# Side-chain swaps in a nanobody against an Aeromonadaceae phosphodiesterase

The target is a phosphodiesterase from the Aeromonadaceae, and the sequence used here may be a single domain of the enzyme. The binding site spans several beta strands near its C-terminus, the adjoining loops and part of a helix.

Target sequence: MLSFAIISDIHGCFPALQKTLEHAQQFAPDYYLVLGDILNHGPRNPVPEGYAPPLVAEALNALREKIIAVRGNCESEVDQMLLQFPCLAPHNQLLVDSRRWFMTHGHLYDAESLPLVAGDVLLSGHSHVAGIEQDAKGICRINPGSITFPRNGAEPSYAIYQHGTLNIIGLQTDQVLASIQLSVAL

The binder is a nanobody of 125 residues with three binding loops, CDR1 to CDR3. Both chains are numbered sequentially, so positions do not follow an antibody numbering scheme.

Starting nanobody: EVQLVESGGGLVQPGGSLRLSCAASGVFLTPLEAGWFRQAPGKGREFVATHERLVRGDRTNYADSVKGRFTISRDNAGNSVYLQMNSLRAEDTAVYYCLFRIRELGPPVKDYDYWGQGTQVTVSS

This is the structural model for those sequences.
């Protein structure tokens, strides 16, 4: 079974990324799934403390062969010039432990605009609101939260998928914030 | 919608063993904490054991009165929790309740406690 670290809405905050990678490294993930809004702070957000897009790019490029990413609303041609992995795909599709996983940022597509079926997993970011829910169609929707700009008073967060279990983990508390069993571990 | 059903209670002689089970239905998320409490006649509800999900492994806790005799375990795939009770004593006689704590991350973050209806354990000669 493959393991993933799932990270979203970095917005060029190098200290947040460093902390996240340090924590995620403990799980020795096979791949890093990056759900967009990587380098630019975004005009709706403040400039985060420690904002350093070139350092964020350097850190992620060191992991480039393990990164699968999708385009967020902040990605452009300049971002692709700096990032040494594809970052402009509007969505990606993975086969994970006999389930289809769909990666999207969430600004262009959602479960209603994609032809998903019951049992599919939809990873999204954009809202900066961490959560796990099942919709009326039986689709499991997962948002790892933002490591930089969490919303609704939440702490910064990321997710880990390992041994068939997906956990959303708080970066401040280092606690499991939400958990779901997506596949039976072997 | 969330329902917890205990089973495995009954009458047993001192020194005997029982295994309690609690199965949750209507639960989508894996509970962050599961546990067992008990209530003897005329007494308040008393903590017995818990099992917590941590980032780095799981943590179990036991009341002093049951340490070394009782073991809590969980089946994450089935959202079930178990209590293996060995070397039972008359003072273990009680109704045993399971507890699941489920966190919802929506605004605001809120923890919900769900209790089972209880299963009777009677330790008697």
């Amino acid at each position: 079974m493959l393991s993933f670290a799932i990270i979203s809405d970095i917005h060029g905050c190098f200290p947040a990324l460093q902390k996240t990678l340090e924590h995620a490294q403990q799980f020795a993930p096979d791949y890093y799934l990056v759900l967009g809004d990587i380098l630019n702070h975004g005009p709706r957000n403040p400039v985060p403390e420690g904002y350093a897009p070139p350092l964020v790019a350097e850190a992620l490029n060191a992991l480039r062969e393990k990164i699968i990413a999708v385009r967020g609303n902040c990605e452009s041609e300049v971002d692709q010039m700096l990032l040494q992995f594809p970052c402009l795909a509007p969505h990606n599709q993975l086969l994970v432990d006999s389930r289809r996983w769909f990666m999207t940022h969430g600004h262009l597509y959602d479960a209603e605009s994609l032809p998903l079926v019951a049992g599919d997993v939809l990873l999204s970011g954009h809202s900066h609101v961490a959560g796990i829910e099942q919709d009326a169609k039986g689709i499991c929707r997962i948002n790892p939260g933002s490591i930089t700009f969490p919303r609704n008073g939440a702490e910064p967060s990321y997710a880990i998928y390992q041994h068939g279990t997906l956990n959303i983990i708080g970066l401040q508390t280092d606690q499991v914030l939400a958990s779901i069993q997506l596949s039976v571990a072997l | 919608e969330v329902q917890l059903v205990e089973s495995g209670g009954g009458l047993v002689q001192p020194g005997g063993s029982l295994r309690l089970s609690c199965a949750a239905s209507g639960v989508f998320l894996t509970p962050l904490e599961a546990g067992w409490f008990r209530q003897a006649p005329g007494k308040g509800r008393e903590f017995v054991a818990t099992h917590e999900r941590l980032v780095r492994g799981d943590r179990t806790n036991y009341a002093d009165s049951v340490k070394g005799r009782f073991t809590i375990s969980r089946d994450n795939a089935g959202n079930s929790v178990y209590l293996q009770m060995n070397s039972l004593r008359a003072e273990d006689t009680a109704v045993y309740y399971c507890l699941f704590r489920i966190r919802e991350l929506g605004p605001p973050v809120k923890d919900y406690d769900y209790w089972g209806q209880g299963t009777q354990v009677t330790v008697s000669s």

At the outset, CDR1 lies along the target's strands around Ile132 and Ser179. CDR2 reaches the target's helix at Gln26 and Phe27 and its loop from Asp174 to Val176, while CDR3 meets Ala130, Asn152, Leu177 and Ala178. All structures here are predicted, and every change in binding is a computational assessment of them rather than a measurement. Each trial is built on, and compared with, the best design so far.

## Trial 1: R103I

With R103I in CDR3, computed binding goes down sharply. The binder's Arg103 rests against the target's Leu177, so a hydrophobic replacement might seem suitable, yet the variant has no reliably predicted binding position. Isoleucine is shorter, branched and uncharged, and the original contact does not reveal which difference matters. The starting design is retained.

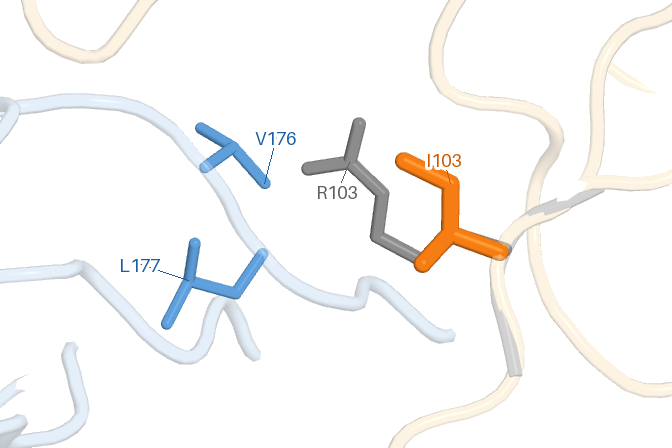
R103I beside the target's Val176 and Leu177, with the old side chain in gray, the new one in orange and target residues in blue. Only one of the repeated predictions is pictured each time, with dashes for its possible hydrogen bonds; a bond that most other predictions lack is treated as absent in the text.

## Trial 2: F28L/L29M/L32Y

The CDR1 combination F28L/L29M/L32Y comes out far behind in the prediction and is set aside. In the starting binder, Phe28 covers the target's Ile132, Glu133, Gln134, Cys140 and Ile180, while Leu29 also touches Ile132 and Leu32 meets Val176. The variant cannot be placed on the target with confidence. Reshaping this largely nonpolar surface may spoil its fit, though no single swap can be blamed.

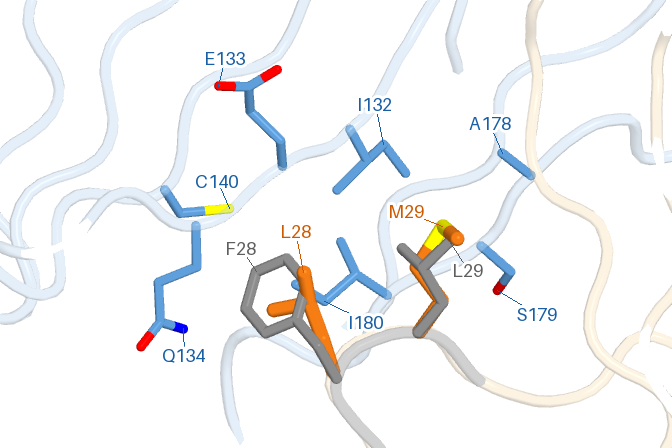
F28L and L29M near the target's Ile132, Gln134, Cys140 and Ile180.

## Trial 3: T30N/R103F/P107L

Predicted affinity is much lower for T30N/R103F/P107L, which is also dropped. The binder's Thr30 makes a backbone-to-backbone hydrogen bond with the target's Ser179, the kind that pairs beta strands, and another hydrogen bond to the backbone of Gln181. In CDR3, Arg103 and Pro107 touch the target's Leu177 and Asn152, respectively. No dependable complex emerges after the swaps, leaving their separate effects unknown.

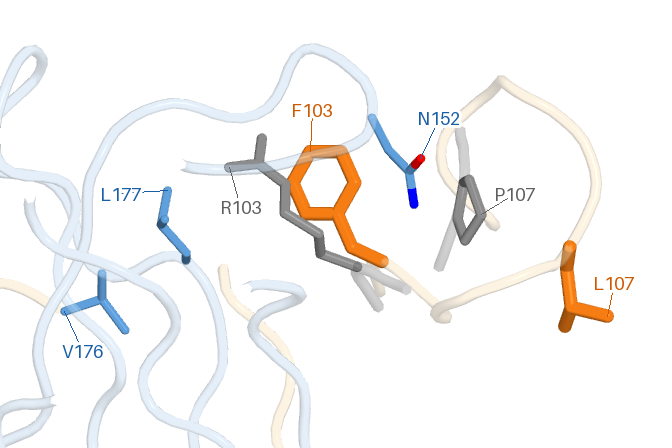
R103F and P107L, laid onto the earlier design's pose, with the target's Asn152, Val176 and Leu177.

## Trial 4: R103F

On its own, R103F is expected to reduce affinity greatly, so the starting design stands. This swap could therefore suffice to explain the previous result. An aromatic ring replaces the arginine beside the target's Leu177, and the binding position again becomes uncertain. Since isoleucine fares similarly, the binder may need arginine's charge or flexibility here.

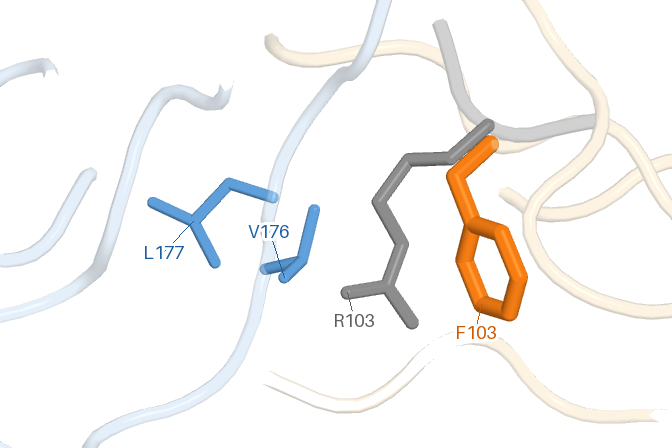
R103F next to the target's Val176 and Leu177.

## Trial 5: F28N

Computed binding goes down steeply when F28N is made in CDR1. The phenylalanine ring spreads from the target's Ile132 to Cys140 and Ile180, whereas the asparagine variant yields no trustworthy complex. A small polar amide is probably a poor cover for these nonpolar side chains. The binder keeps Phe28.

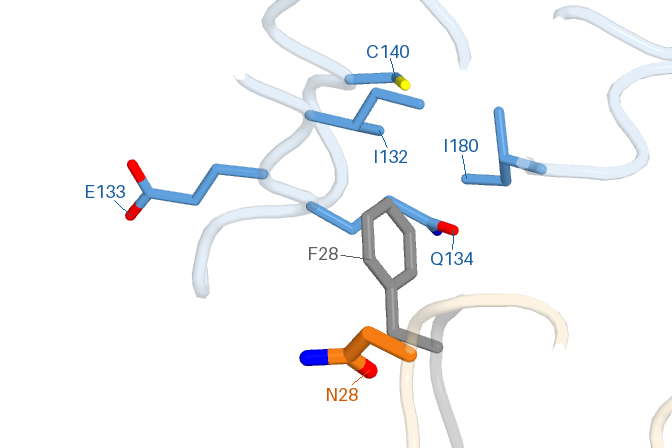
F28N with the target's Ile132, Glu133, Gln134, Cys140 and Ile180.

## Trial 6: V55P

V55P, in CDR2, comes out ahead in the prediction. The binder's Val55 touches the target's Phe27, Ile169, Gln175 and Val176, and proline exchanges the Phe27 contact for one with Asp174. Elsewhere, the binder's Leu32 gains the target's Ala178, while Arg103 leaves Leu177. Proline stays compact and nonpolar while restricting the backbone, which may hold CDR2 in a suitable shape. This variant becomes the best design so far.

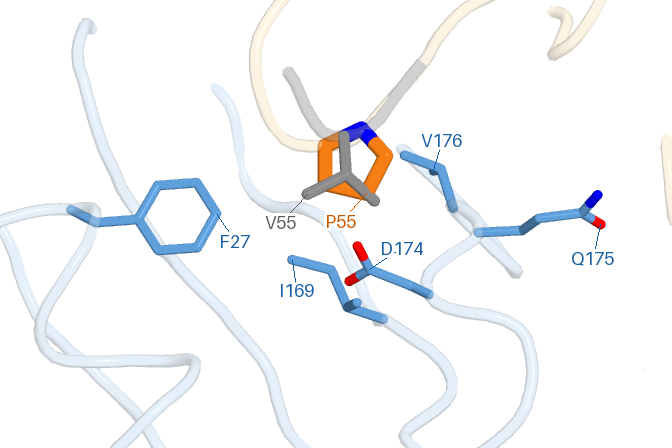
V55P among the target's Phe27, Ile169, Asp174, Gln175 and Val176.

## Trial 7: L29H/L32E/L105W

For L29H/L32E/L105W, predicted affinity is far lower, and the V55P design remains in place. Each of these binder leucines meets nonpolar target residues: Leu29 at Ile132, Leu32 from Val176 to Ala178, and Leu105 of CDR3 at Ala130, Leu177 and Ala178. The variant has no convincing placement. Added polarity, a buried charge or tryptophan's bulk could each be responsible.

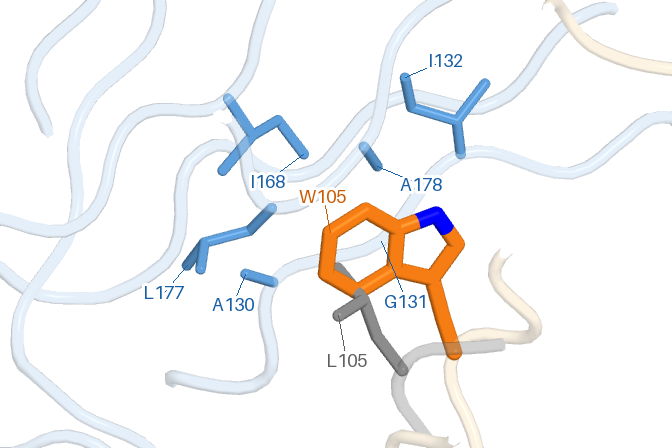
L105W, laid onto the earlier design's pose, near the target's Ala130, Ile168, Leu177 and Ala178.

## Trial 8: F28L/L32W/L105V

F28L/L32W/L105V is expected to reduce affinity by a wide margin and is not kept. The binder's side chains shrink at position 28, over the target's Ile132 and Ile180, and at position 105, beside Ala130. Position 32 grows against the target's Val176 to Ala178. All remain hydrophobic, yet the complex is no longer confidently predicted, suggesting that shape matters as well.

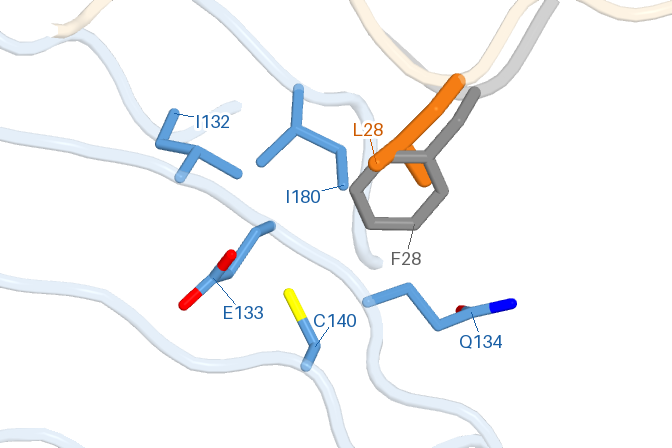
F28L facing the target's Ile132, Gln134, Cys140 and Ile180.

## Trial 9: T30R

With T30R in CDR1, computed binding goes down heavily, and the swap is set aside. Arg30 preserves threonine's backbone pairing with the target's Ser179, hydrogen-bonds to Thr165 and Gln181, and touches Ile180. However, the binder's Leu32 loses the target's Ala178, and its Arg53 loses a hydrogen bond to Ser179. Two positively charged side chains near the same serine may interfere with each other, outweighing the new contacts.

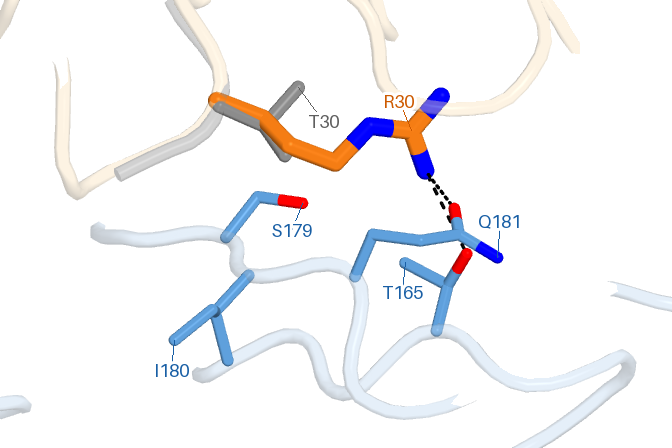
T30R alongside the target's Thr165, Ser179, Ile180 and Gln181.

## Trial 10: P55M/R56M/P107R

The combination P55M/R56M/P107R comes out a long way behind in the prediction and is discarded. The binder's Met55 reaches the target's Phe27 but loses Gln175 and Val176. Met56 still lies against the target's Gln26 and Phe27, without arginine's hydrogen bond to Gln26 or salt bridge to Asp174. Arg107 adds a hydrogen bond to the target's Asn152, while the binder's Leu32 loses Ala178. The CDR2 losses are a plausible cause, although the swaps are not separated.

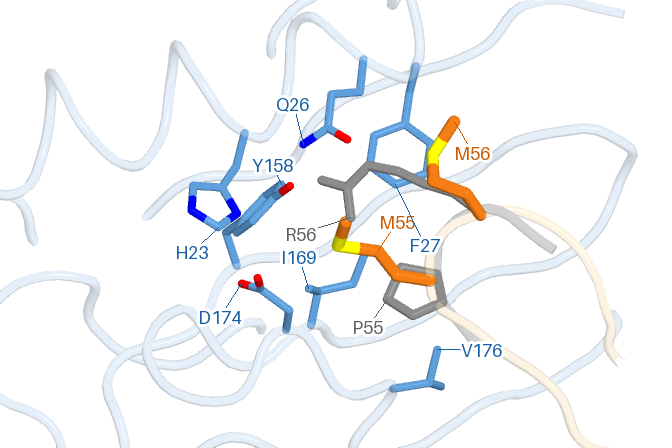
P55M and R56M near the target's Gln26, Phe27, Ile169, Asp174 and Val176.

## Trial 11: R53L

Predicted affinity is higher with R53L in CDR2. The binder's Arg53 lies against the target's Val176 and hydrogen-bonds to Ser179, whereas leucine only grazes them. The contacts alone do not explain the gain. One possibility is that holding a flexible, charged side chain here costs more than its hydrogen bond returns. The best design so far now carries R53L/V55P.

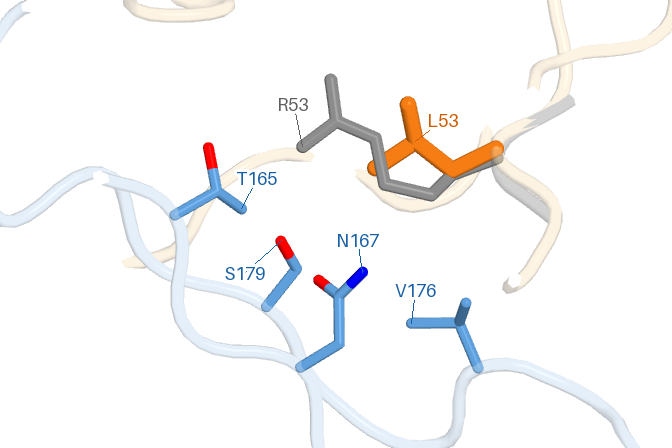
R53L with the target's Thr165, Asn167, Val176 and Ser179.

## Trial 12: F28L/E52R/R56H

Computed binding goes down for F28L/E52R/R56H, so none of these swaps is carried forward. The binder's Leu28 keeps the target's Gln134 and Ile180 but loses Ile132, Glu133 and Cys140. His56 retains the hydrogen bond to the target's Gln26 without the salt bridge to Asp174, and the binder's Thr30 loses its bond to the Gln181 backbone. Position 52 only brushes the target's Gln175 before and after. The smaller footprint and missing charge pair are likely contributors.

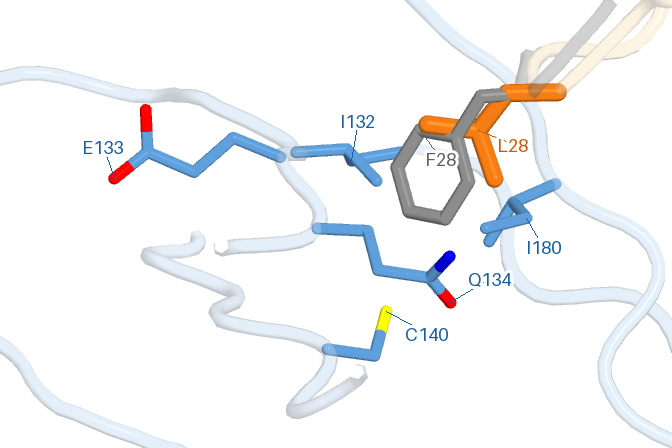
F28L opposite the target's Ile132, Glu133, Gln134, Cys140 and Ile180.

## Trial 13: T30I/L54I/L105V

T30I/L54I/L105V is expected to reduce affinity, leaving R53L/V55P as the best design so far. The binder's Ile30 keeps the backbone pairing with the target's Ser179 and touches Ile180 and Gln181, but lacks threonine's hydroxyl and its bond to the Gln181 backbone. Ile54 remains marginal to the target's Val176, and Val105 meets the same residues as leucine. Elsewhere, the binder's Leu32 loses Ala178 and Arg56 loses its salt bridge to Asp174. The missing polar interactions may explain the decline, but it cannot be assigned to one swap.

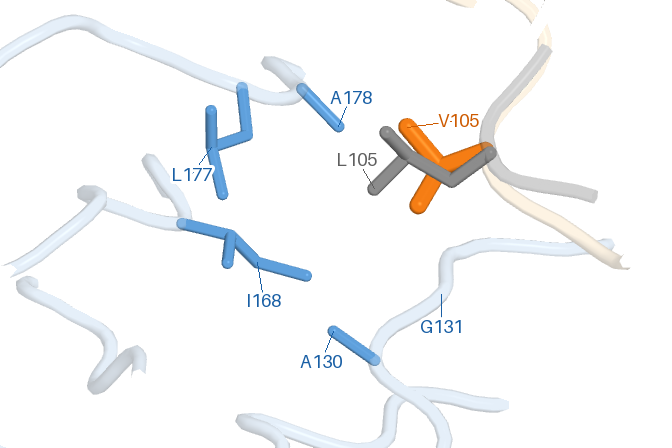
L105V beside the target's Ala130, Gly131, Ile168, Leu177 and Ala178.

## Trial 14: P55D

Predicted affinity is much lower after P55D, and proline stays. The binder's Pro55 nestles against the target's Ile169 and Asp174 to Val176, while the aspartate variant finds no well-defined position. A carboxylate would probably be poorly solvated beside Ile169 and Val176 and repelled by Asp174.

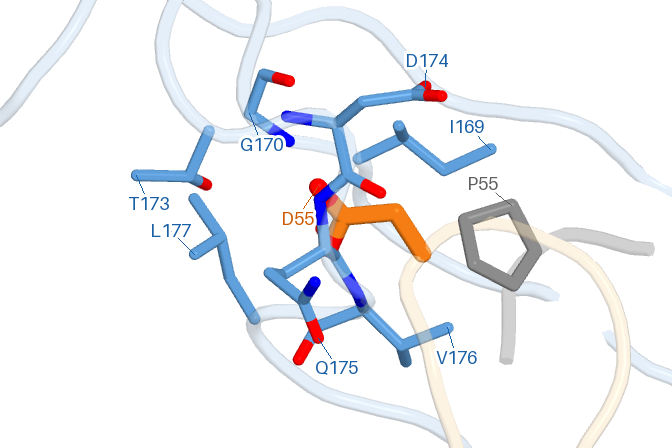
P55D, laid onto the earlier design's pose, near the target's Ile169, Asp174, Gln175 and Val176.

## Trial 15: T30R/P107N/P108E

With T30R/P107N/P108E, computed binding goes up. The binder's Arg30 keeps the backbone pairing with the target's Ser179, adds another hydrogen bond to that residue and lies along Thr165, Ile180 and Gln181, though threonine's bond to the Gln181 backbone is gone. Where Pro107 simply touches the target's Asn152, Asn107 hydrogen-bonds to it through both backbone and side chain. Position 108 has no lasting target contact in either form.

The contrast with trial 9 may arise because Leu53 now leaves room for Arg30 near the target's Ser179. The CDR3 swaps could equally supply the gain. All three are carried forward.

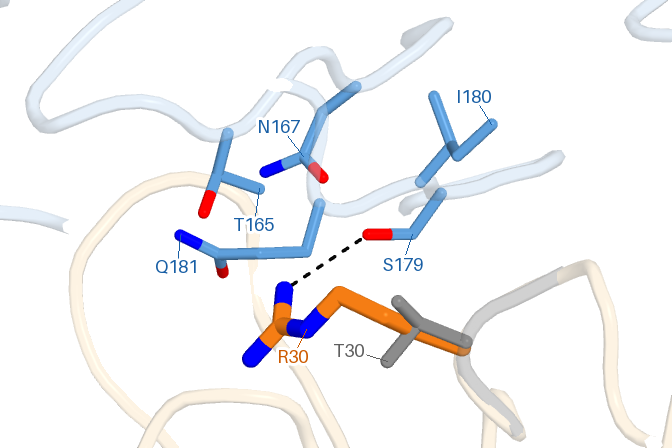
T30R with the target's Thr165, Asn167, Ser179, Ile180 and Gln181.

## Trial 16: E52R

E52R leaves predicted affinity essentially unchanged and is not adopted. The binder's Glu52 has no persistent contact with the target, and arginine only skims Gln175. This CDR2 position seems peripheral enough to tolerate either charge, which also suggests that the other swaps drive the decline in trial 12.

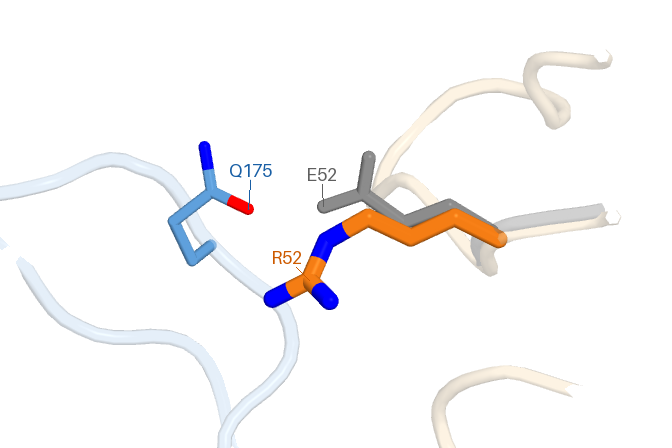
E52R near the target's Gln175.

## The resulting design and what the target favors

The best design overall is that of trial 15, carrying T30R/R53L/V55P/P107N/P108E. Its interface is confidently modelled, and its predicted affinity is far higher than that of the starting nanobody.

Final nanobody: EVQLVESGGGLVQPGGSLRLSCAASGVFLRPLEAGWFRQAPGKGREFVATHELLPRGDRTNYADSVKGRFTISRDNAGNSVYLQMNSLRAEDTAVYYCLFRIRELGNEVKDYDYWGQGTQVTVSS

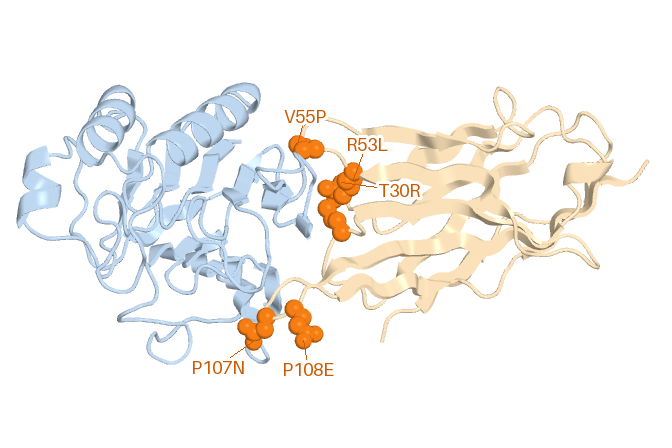
The whole final complex, with the target in pale blue, the binder in pale orange and side chains that differ from the start as orange spheres.

The predictions favor a well-fitted nonpolar surface against the target's strands. The binder's Phe28 covers Ile132 and Ile180, Leu29 adjoins Ile132, Leu32 lies along Val176 to Ala178, and Leu105 sits by Ala130, Ile168 and Leu177. Asparagine at position 28 is strongly disfavored. Every combination that alters these leucines also falls behind, although their individual requirements are unresolved.

In CDR2, the predictions prefer compact proline at position 55, against the target's Ile169 and Val176, and leucine over arginine at position 53. Polar contacts complete the interface: the binder's Arg56 bonds with Gln26 and Asp174, position 30 pairs its backbone with Ser179, and Asn107 hydrogen-bonds to Asn152. Arg30 appears favorable only in the design that also has Leu53, Asn107 and Glu108.

The computed results argue against an acid at binder position 55, Arg30 together with Arg53, and combinations that sacrifice the salt bridge to the target's Asp174. They also favor keeping Arg103 over isoleucine or phenylalanine, even though it makes no steady contact in the final complex.